Editing a minibinder against a DUF1795 domain-containing protein

The target is a DUF1795 domain-containing protein from Actinomycetota.

Target sequence: MRLSSHGLSAVLPSGWEGAFTTAREAPAVRTAAGVTTRAVPSLPTLHLANFALPPDRGDFGSGAVDVMGARHAFVSVLEYGPECVGTALFSEAGLPRHLTAGDFSPRALQRTRSGQAGLQVFFTEAGRAFCLYVVLGHRGNAATLAGEVSRTLANVTIGPAA

Starting binder sequence: MRIFLTRDKKEFIAKKYFPEAYKKYEESGDEEALEKIFDVIQKVVDEAYAEGYKGLFELLELISKKQKEAER

Backbone model:
């Protein structure tokens, strides 16, 4: 299966699902001169999983990671605005496509859940800033799952948004 | 919430800046006090991001570097 949106594309292997979600407009920012909106009108977030993605899920997998089995993996590639490009946090070049078991930690999670392990990496590719967040269903399967995630990420292409 | 700190980074901050709460957690497993600190840390990050404070990204990278140094 092929997915594409705003210069992001993915070719999914068998057993994997993917979806783009769109960030909602940012809340209005109140200033002394009045109310302004700091919305980025549409920044896609890419979600990938080797299980059925629940339709009601958060940008970093709330709702999905809560129902993962031990052999499941969840991947989020979330884009940030152009102001993030060139900053220290986003200085790593390129989506990490070669992950190993050692890249994951049971403490590298948004919210710890028994048996899970995670990875969070901020990076820049094609002049665009992103966060990769990966959750593995069980750290005991980290070598196998890191391999599956790596093969899936190898088929993710990031180009210019235009 | 567009940027979050992982558990390990929140623990690093708590150990350094809230040593009494962290020690209590280490001694008794009292997660409640530590979770309140984690919630405050994440709220500050959320507000800084929403307000567009440019130093936030430098601070988050500094935290990551310091945490890695402390682990090794």

All structures and outcomes here are computed predictions, judged at the binding interface, and none is a measurement.

1. How does R2L/D8E/E61K compare with the starting binder, the first incumbent? Prediction: It ranks far lower, and no reliable pose emerges. In the incumbent, binder R2 forms a salt bridge with target D59 and hydrogen-bonds to the backbone of target E79, neither of which a leucine side chain can do. Binder D8 meets target R107, and binder E61 rests against target A88. Any of the edits could be responsible.

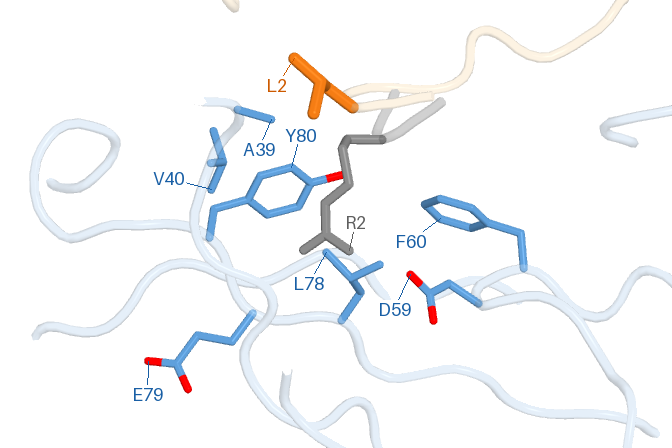
The R2L edit near target D59, L78, E79 and Y80, with the old side chain gray, the new one orange and target residues blue. These views use one predicted model apiece and draw its polar contacts as dashes; a bond that most other predictions lack is treated as absent in the text.

2. What does R2H/I3R/R7K do? Prediction: This mutant ranks far lower and cannot be placed with confidence. Histidine is shorter than arginine and usually neutral, probably a poor partner for target D59. I3R puts a charge where the binder meets the rings of target Y80 and F122. R7K keeps the charge of a residue that hydrogen-bonds through its backbone to target R107 and L109.

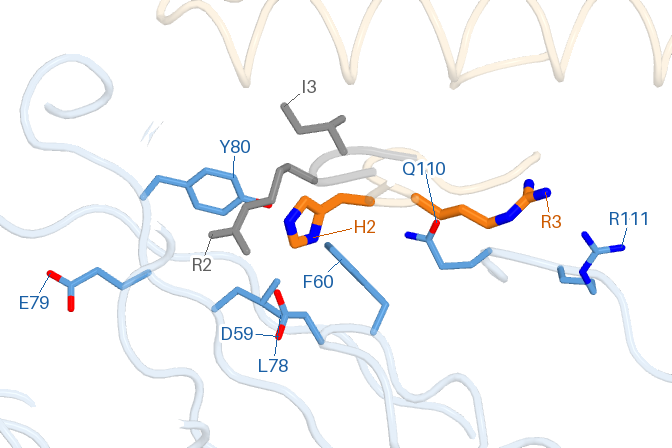
R2H and I3R, with target D59, F60, E79 and Y80.

3. Where does M1G/F4L land? Prediction: Lower than the incumbent. Binder L4 still lies against target F60, Q110 and Y133 and keeps the backbone hydrogen bond to Q120, but lacks the ring's additional contact with Q120. Binder M1 grazes target F60 and Q110, whereas glycine grazes only F60. Both side chains shrink, and their effects cannot be separated.

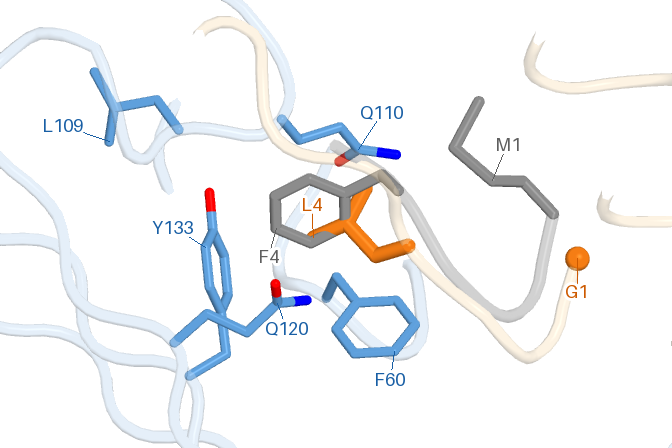
F4L and M1G, with target F60, Q110, Q120 and Y133.

4. How does R7P/E11I/E61R fare? Prediction: It falls far lower, without a dependable pose. Proline has no backbone NH, so it may disrupt the binder's hydrogen bonding to target R107 and L109. Isoleucine cannot reproduce the salt bridge from binder E11 to target R107, and E61R reverses the charge beside target A88.

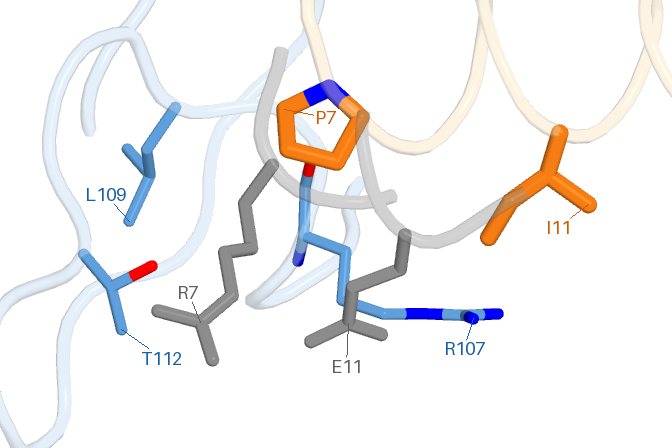
R7P and E11I, with target R107, L109 and T112.

5. What follows from E11L/L60V/E61K? Prediction: The mutant ranks far lower, and its pose moves. Binder L11 still touches target R107, but the salt bridge is gone. In the binder's fourth helix, V60 and K61 have no lasting target contact, where L60 and E61 meet target L89 and A88. Weakening two separate patches at once may explain the movement.

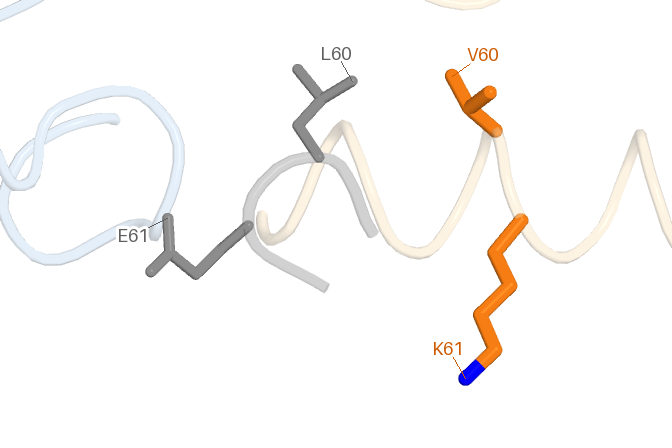
E61K and L60V, with the old binder laid onto the new pose and no target residue close enough to draw.

6. What is the effect of D8E/E58Q? Prediction: A far lower rank, with no trustworthy placement. Binder D8, early in the first helix, sits against target R107, and their backbones share a hydrogen bond. Glutamate keeps the charge but is longer, which may not suit so close a fit. Binder E58 only brushes target A88, making D8E the likelier cause, though it is not tested alone.

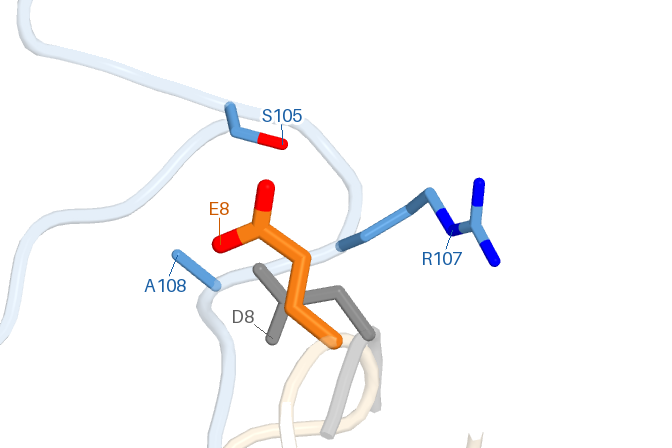
D8E, with target S105, R107 and A108.

7. How does I3V/R7Y rank? Prediction: Higher, and it becomes the incumbent. Binder V3 retains the contacts with target Y80 and F122. Binder Y7 preserves the backbone bonds to target R107 and L109 and now leans on T112 in place of R107. Removing a positive charge near that arginine may help, though neither edit is isolated. Binder M1 also settles against target Q110, binder E61 reaches target L89, and binder F57 trades target T87 for Y80.

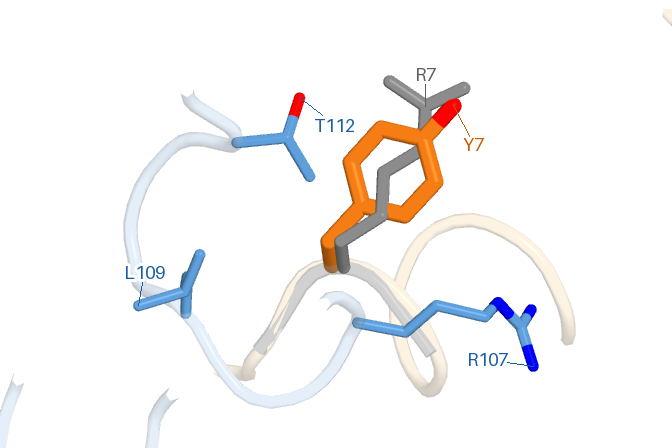
R7Y, with target R107, L109 and T112.

8. What happens with R2N/Y49F? Prediction: It ranks far lower, and its position on the target is uncertain. The incumbent's R2 hydrogen-bonds to target T45 besides pairing with D59. Asparagine is polar but short and uncharged, so it is unlikely to do both. Y49F keeps the ring that meets target Y80 and removes only a hydroxyl, so suspicion falls mainly on R2N.

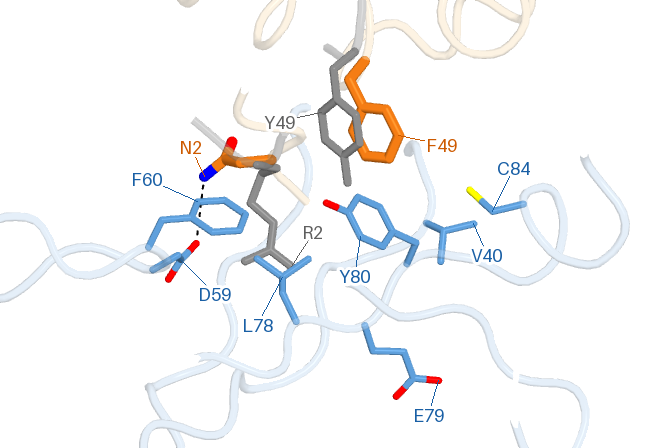
R2N and Y49F, with target D59, E79, Y80 and C84.

9. Where does R2G/T6I/F57Q stand? Prediction: Far lower, with no convincing pose. Glycine removes the side chain serving target T45 and D59. T6I adds nonpolar bulk beside target A108, L109 and Q120. F57Q puts a polar amide into the largely hydrophobic patch of target Y80, C84, L89 and F90. Each is a plausible cost.

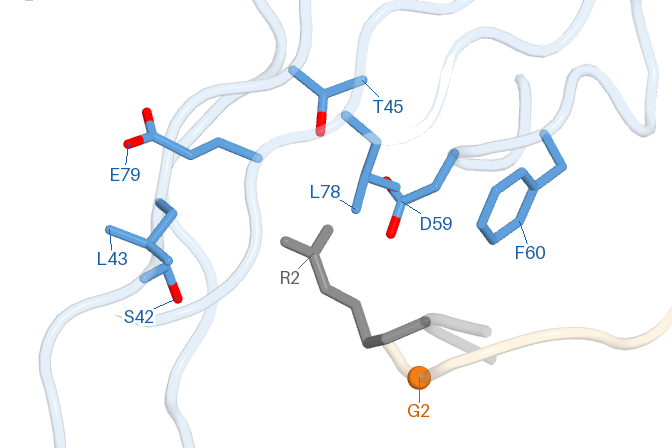
R2G, with target T45, D59, L78 and E79.

10. How does V3I/F4L compare? Prediction: The pair ranks lower. Restored binder I3 touches the same target residues as valine, Y80 and F122, while binder L4 again keeps only its backbone bond at target Q120. Binder M1 slips off target Q110, and binder F57 returns from target Y80 to T87. Gains from mutant 7 are thus undone, but which edit is responsible is unclear.

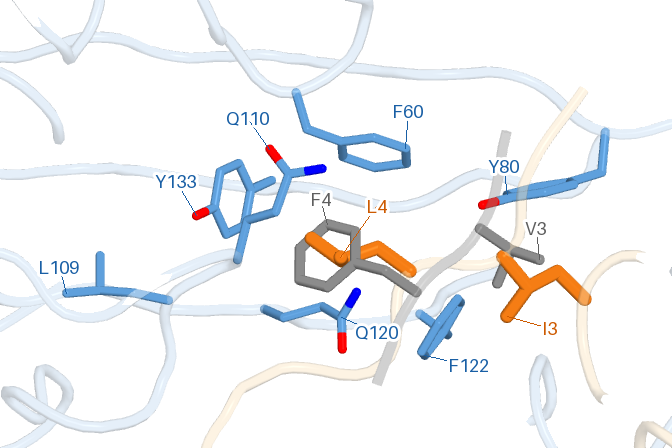
F4L and V3I, with target F60, Y80, Q120, F122 and Y133.

11. What comes of M1F/R2L/D8W? Prediction: The rank drops far lower, and no credible pose is found. R2L again removes the charge facing target D59. D8W puts a large ring where a small acid sits against target R107, and M1F stiffens the side chain beside target Q110. Two positions changed in mutant 1 recur here, with the same result.

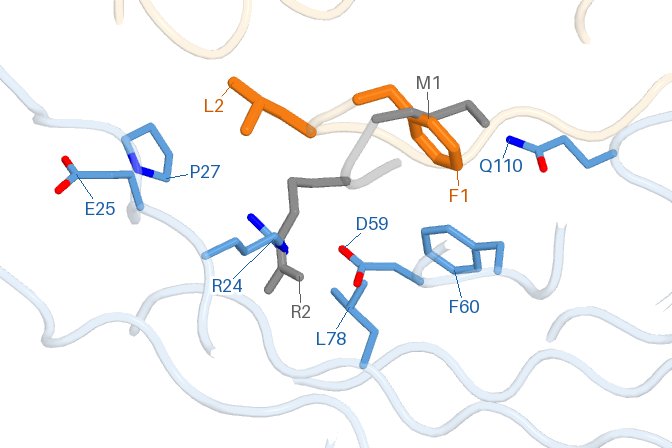
R2L and M1F, with target D59, F60, L78 and Q110.

12. How does F4L/F18M/E61D do? Prediction: It ranks higher and takes over as incumbent. Binder L4 behaves as before, residue 18 stays clear of the target, and the shorter D61 still meets target A88 and L89. Binder E35 gains a salt bridge with target R111, and binder M1 rests on target F60. Meanwhile binder V3 leaves target F122, and binder Y7 loses its backbone bond to target R107. Since F4L also appears in two lower-ranking mutants, its companions may supply the gain, but the contacts do not settle this.

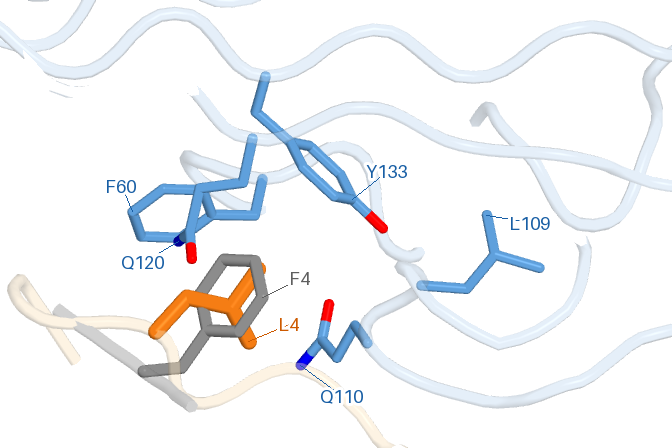
F4L, with target F60, Q110, Q120 and Y133.

13. What does D8P/E11Y bring? Prediction: A far lower rank and an unresolved pose. Both edits remove acids that face target R107. Proline also constrains the binder backbone where it hydrogen-bonds to that residue, and tyrosine cannot replace the salt bridge of binder E11. The result fits a need for negative charge around this arginine.

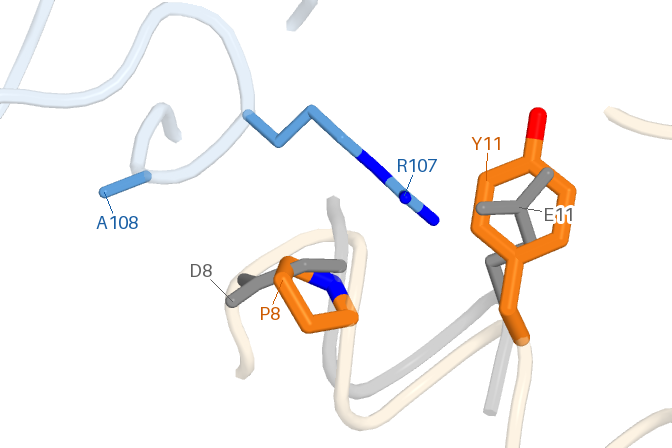
D8P and E11Y, with target R107 and A108.

14. Where does M1G/A50Y/D61E fall? Prediction: It ranks lower. Binder G1 merely skims target D59 and F60, where methionine lies against F60. Binder Y50 makes firmer contact with target P27 than alanine does, and binder E61 touches target A88 and L89 just as aspartate does. The missing methionine is the clearest loss, although the longer acid could matter too.

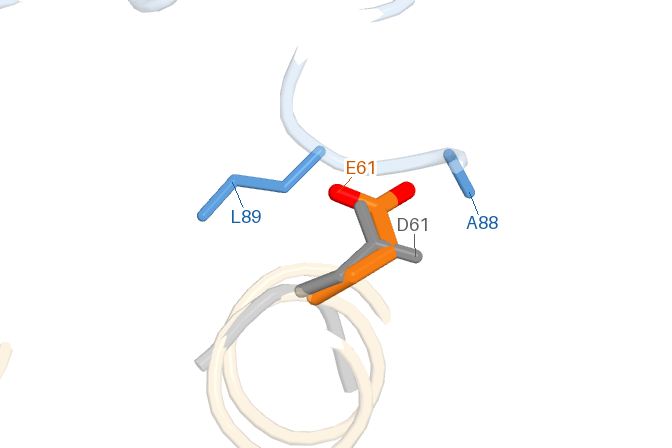
D61E, with target A88 and L89.

15. How does K9Q/A50Y/Q67V rank? Prediction: About level, so the incumbent stays. Binder Y50 now meets target A26, Q9 gives up a faint touch on target Q120, and residue 67 remains off the interface. Binder R2 adds contacts with target P44 and Y80, and binder Y7 regains its bond to target R107, but binder T6 loses target L109 and Q120. These shifts may cancel, and they hint that A50Y is not the main cost in mutant 14.

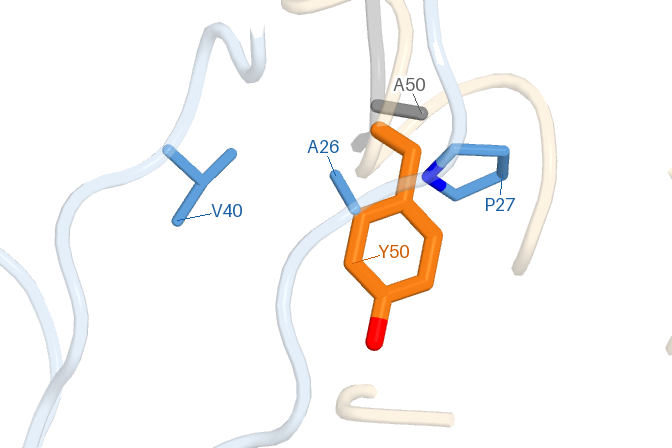
A50Y, with target A26, P27 and V40.

16. What is the result of D8E/F57Q/D61N? Prediction: The mutant ranks far lower and lacks a reliable pose. D8E again lengthens the acid beside target R107, and F57Q again takes the ring away from target Y80, C84, L89 and F90. Both appear in earlier mutants with this outcome, so little can be learned about neutralizing binder D61.

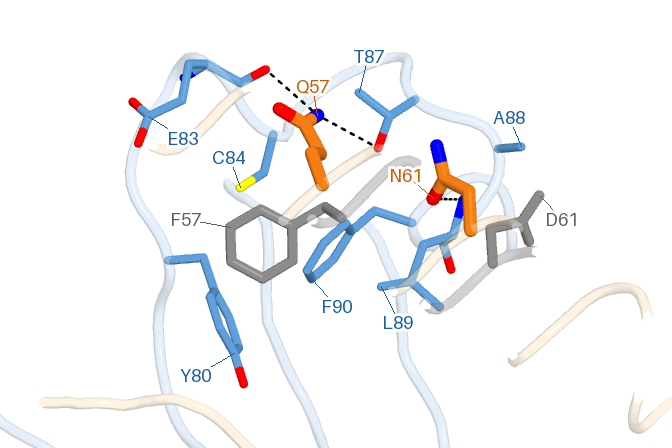
F57Q and D61N, with target Y80, C84, A88, L89 and F90.

17. How does M1I/G52W/D61V perform? Prediction: It ranks far lower. Binder I1 keeps target F60, V61 keeps target A88 and L89, and residue 52 has no lasting contact before or after. Binder Y53 gains target E83, but the unedited binder R2 loses its bonds to target T45 and D59. That loss may explain the fall, though the contacts do not show which edit causes it.

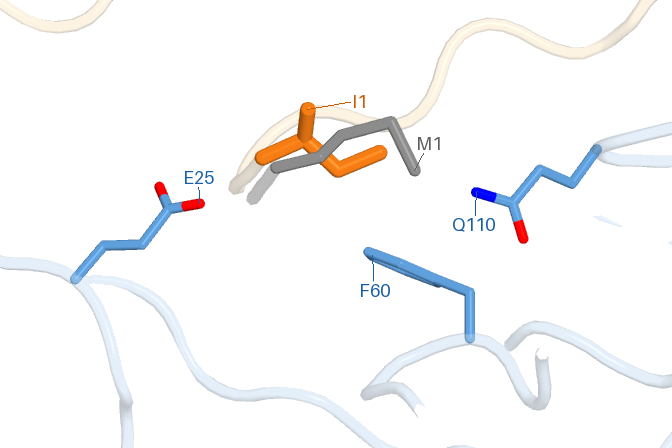
M1I, with target E25, F60 and Q110.

The best design overall is mutant 12, which carries I3V/F4L/R7Y/F18M/E61D. It ranks far higher than the start, and its interface is predicted with confidence.

Final binder sequence: MRVLLTYDKKEFIAKKYMPEAYKKYEESGDEEALEKIFDVIQKVVDEAYAEGYKGLFELLDLISKKQKEAER

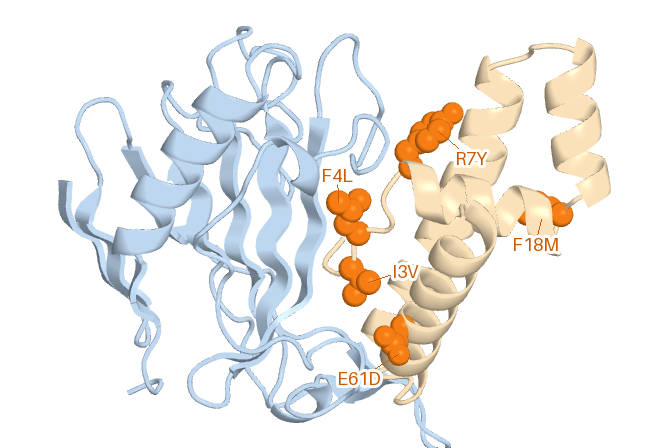
The whole final complex, with the target pale blue, the binder pale orange and side chains that differ from the start as orange spheres.

What does this target want from a binder? The predictions favor arginine at binder position 2, bonding to target D59, T45 and the E79 backbone. Around target R107 they favor acids: a short aspartate at binder 8 and glutamate at 11, joined in the final design by E71. Binder E35 likewise pairs with target R111. Every mutant that replaces R2, D8 or E11 ranks far lower, though always alongside other edits.

The favored binder also covers target F60, Q110 and Y133 with a hydrophobic residue at 4, leucine or phenylalanine depending on context, with M1 adding contact at F60. Binder T6 fits against target A108, L109 and Q120, and Y7 lies by T112 while its backbone bonds to L109. At the patch around target Y80 and L89, the predictions favor rings at binder 49 and 57, leucine at 60 and an acid at 61.

They argue against proline at binder 7 or 8, extra bulk at 8, glycine at 1, a polar residue at 57 and positive charge at 61. These preferences all come from combined edits, so each remains an inference.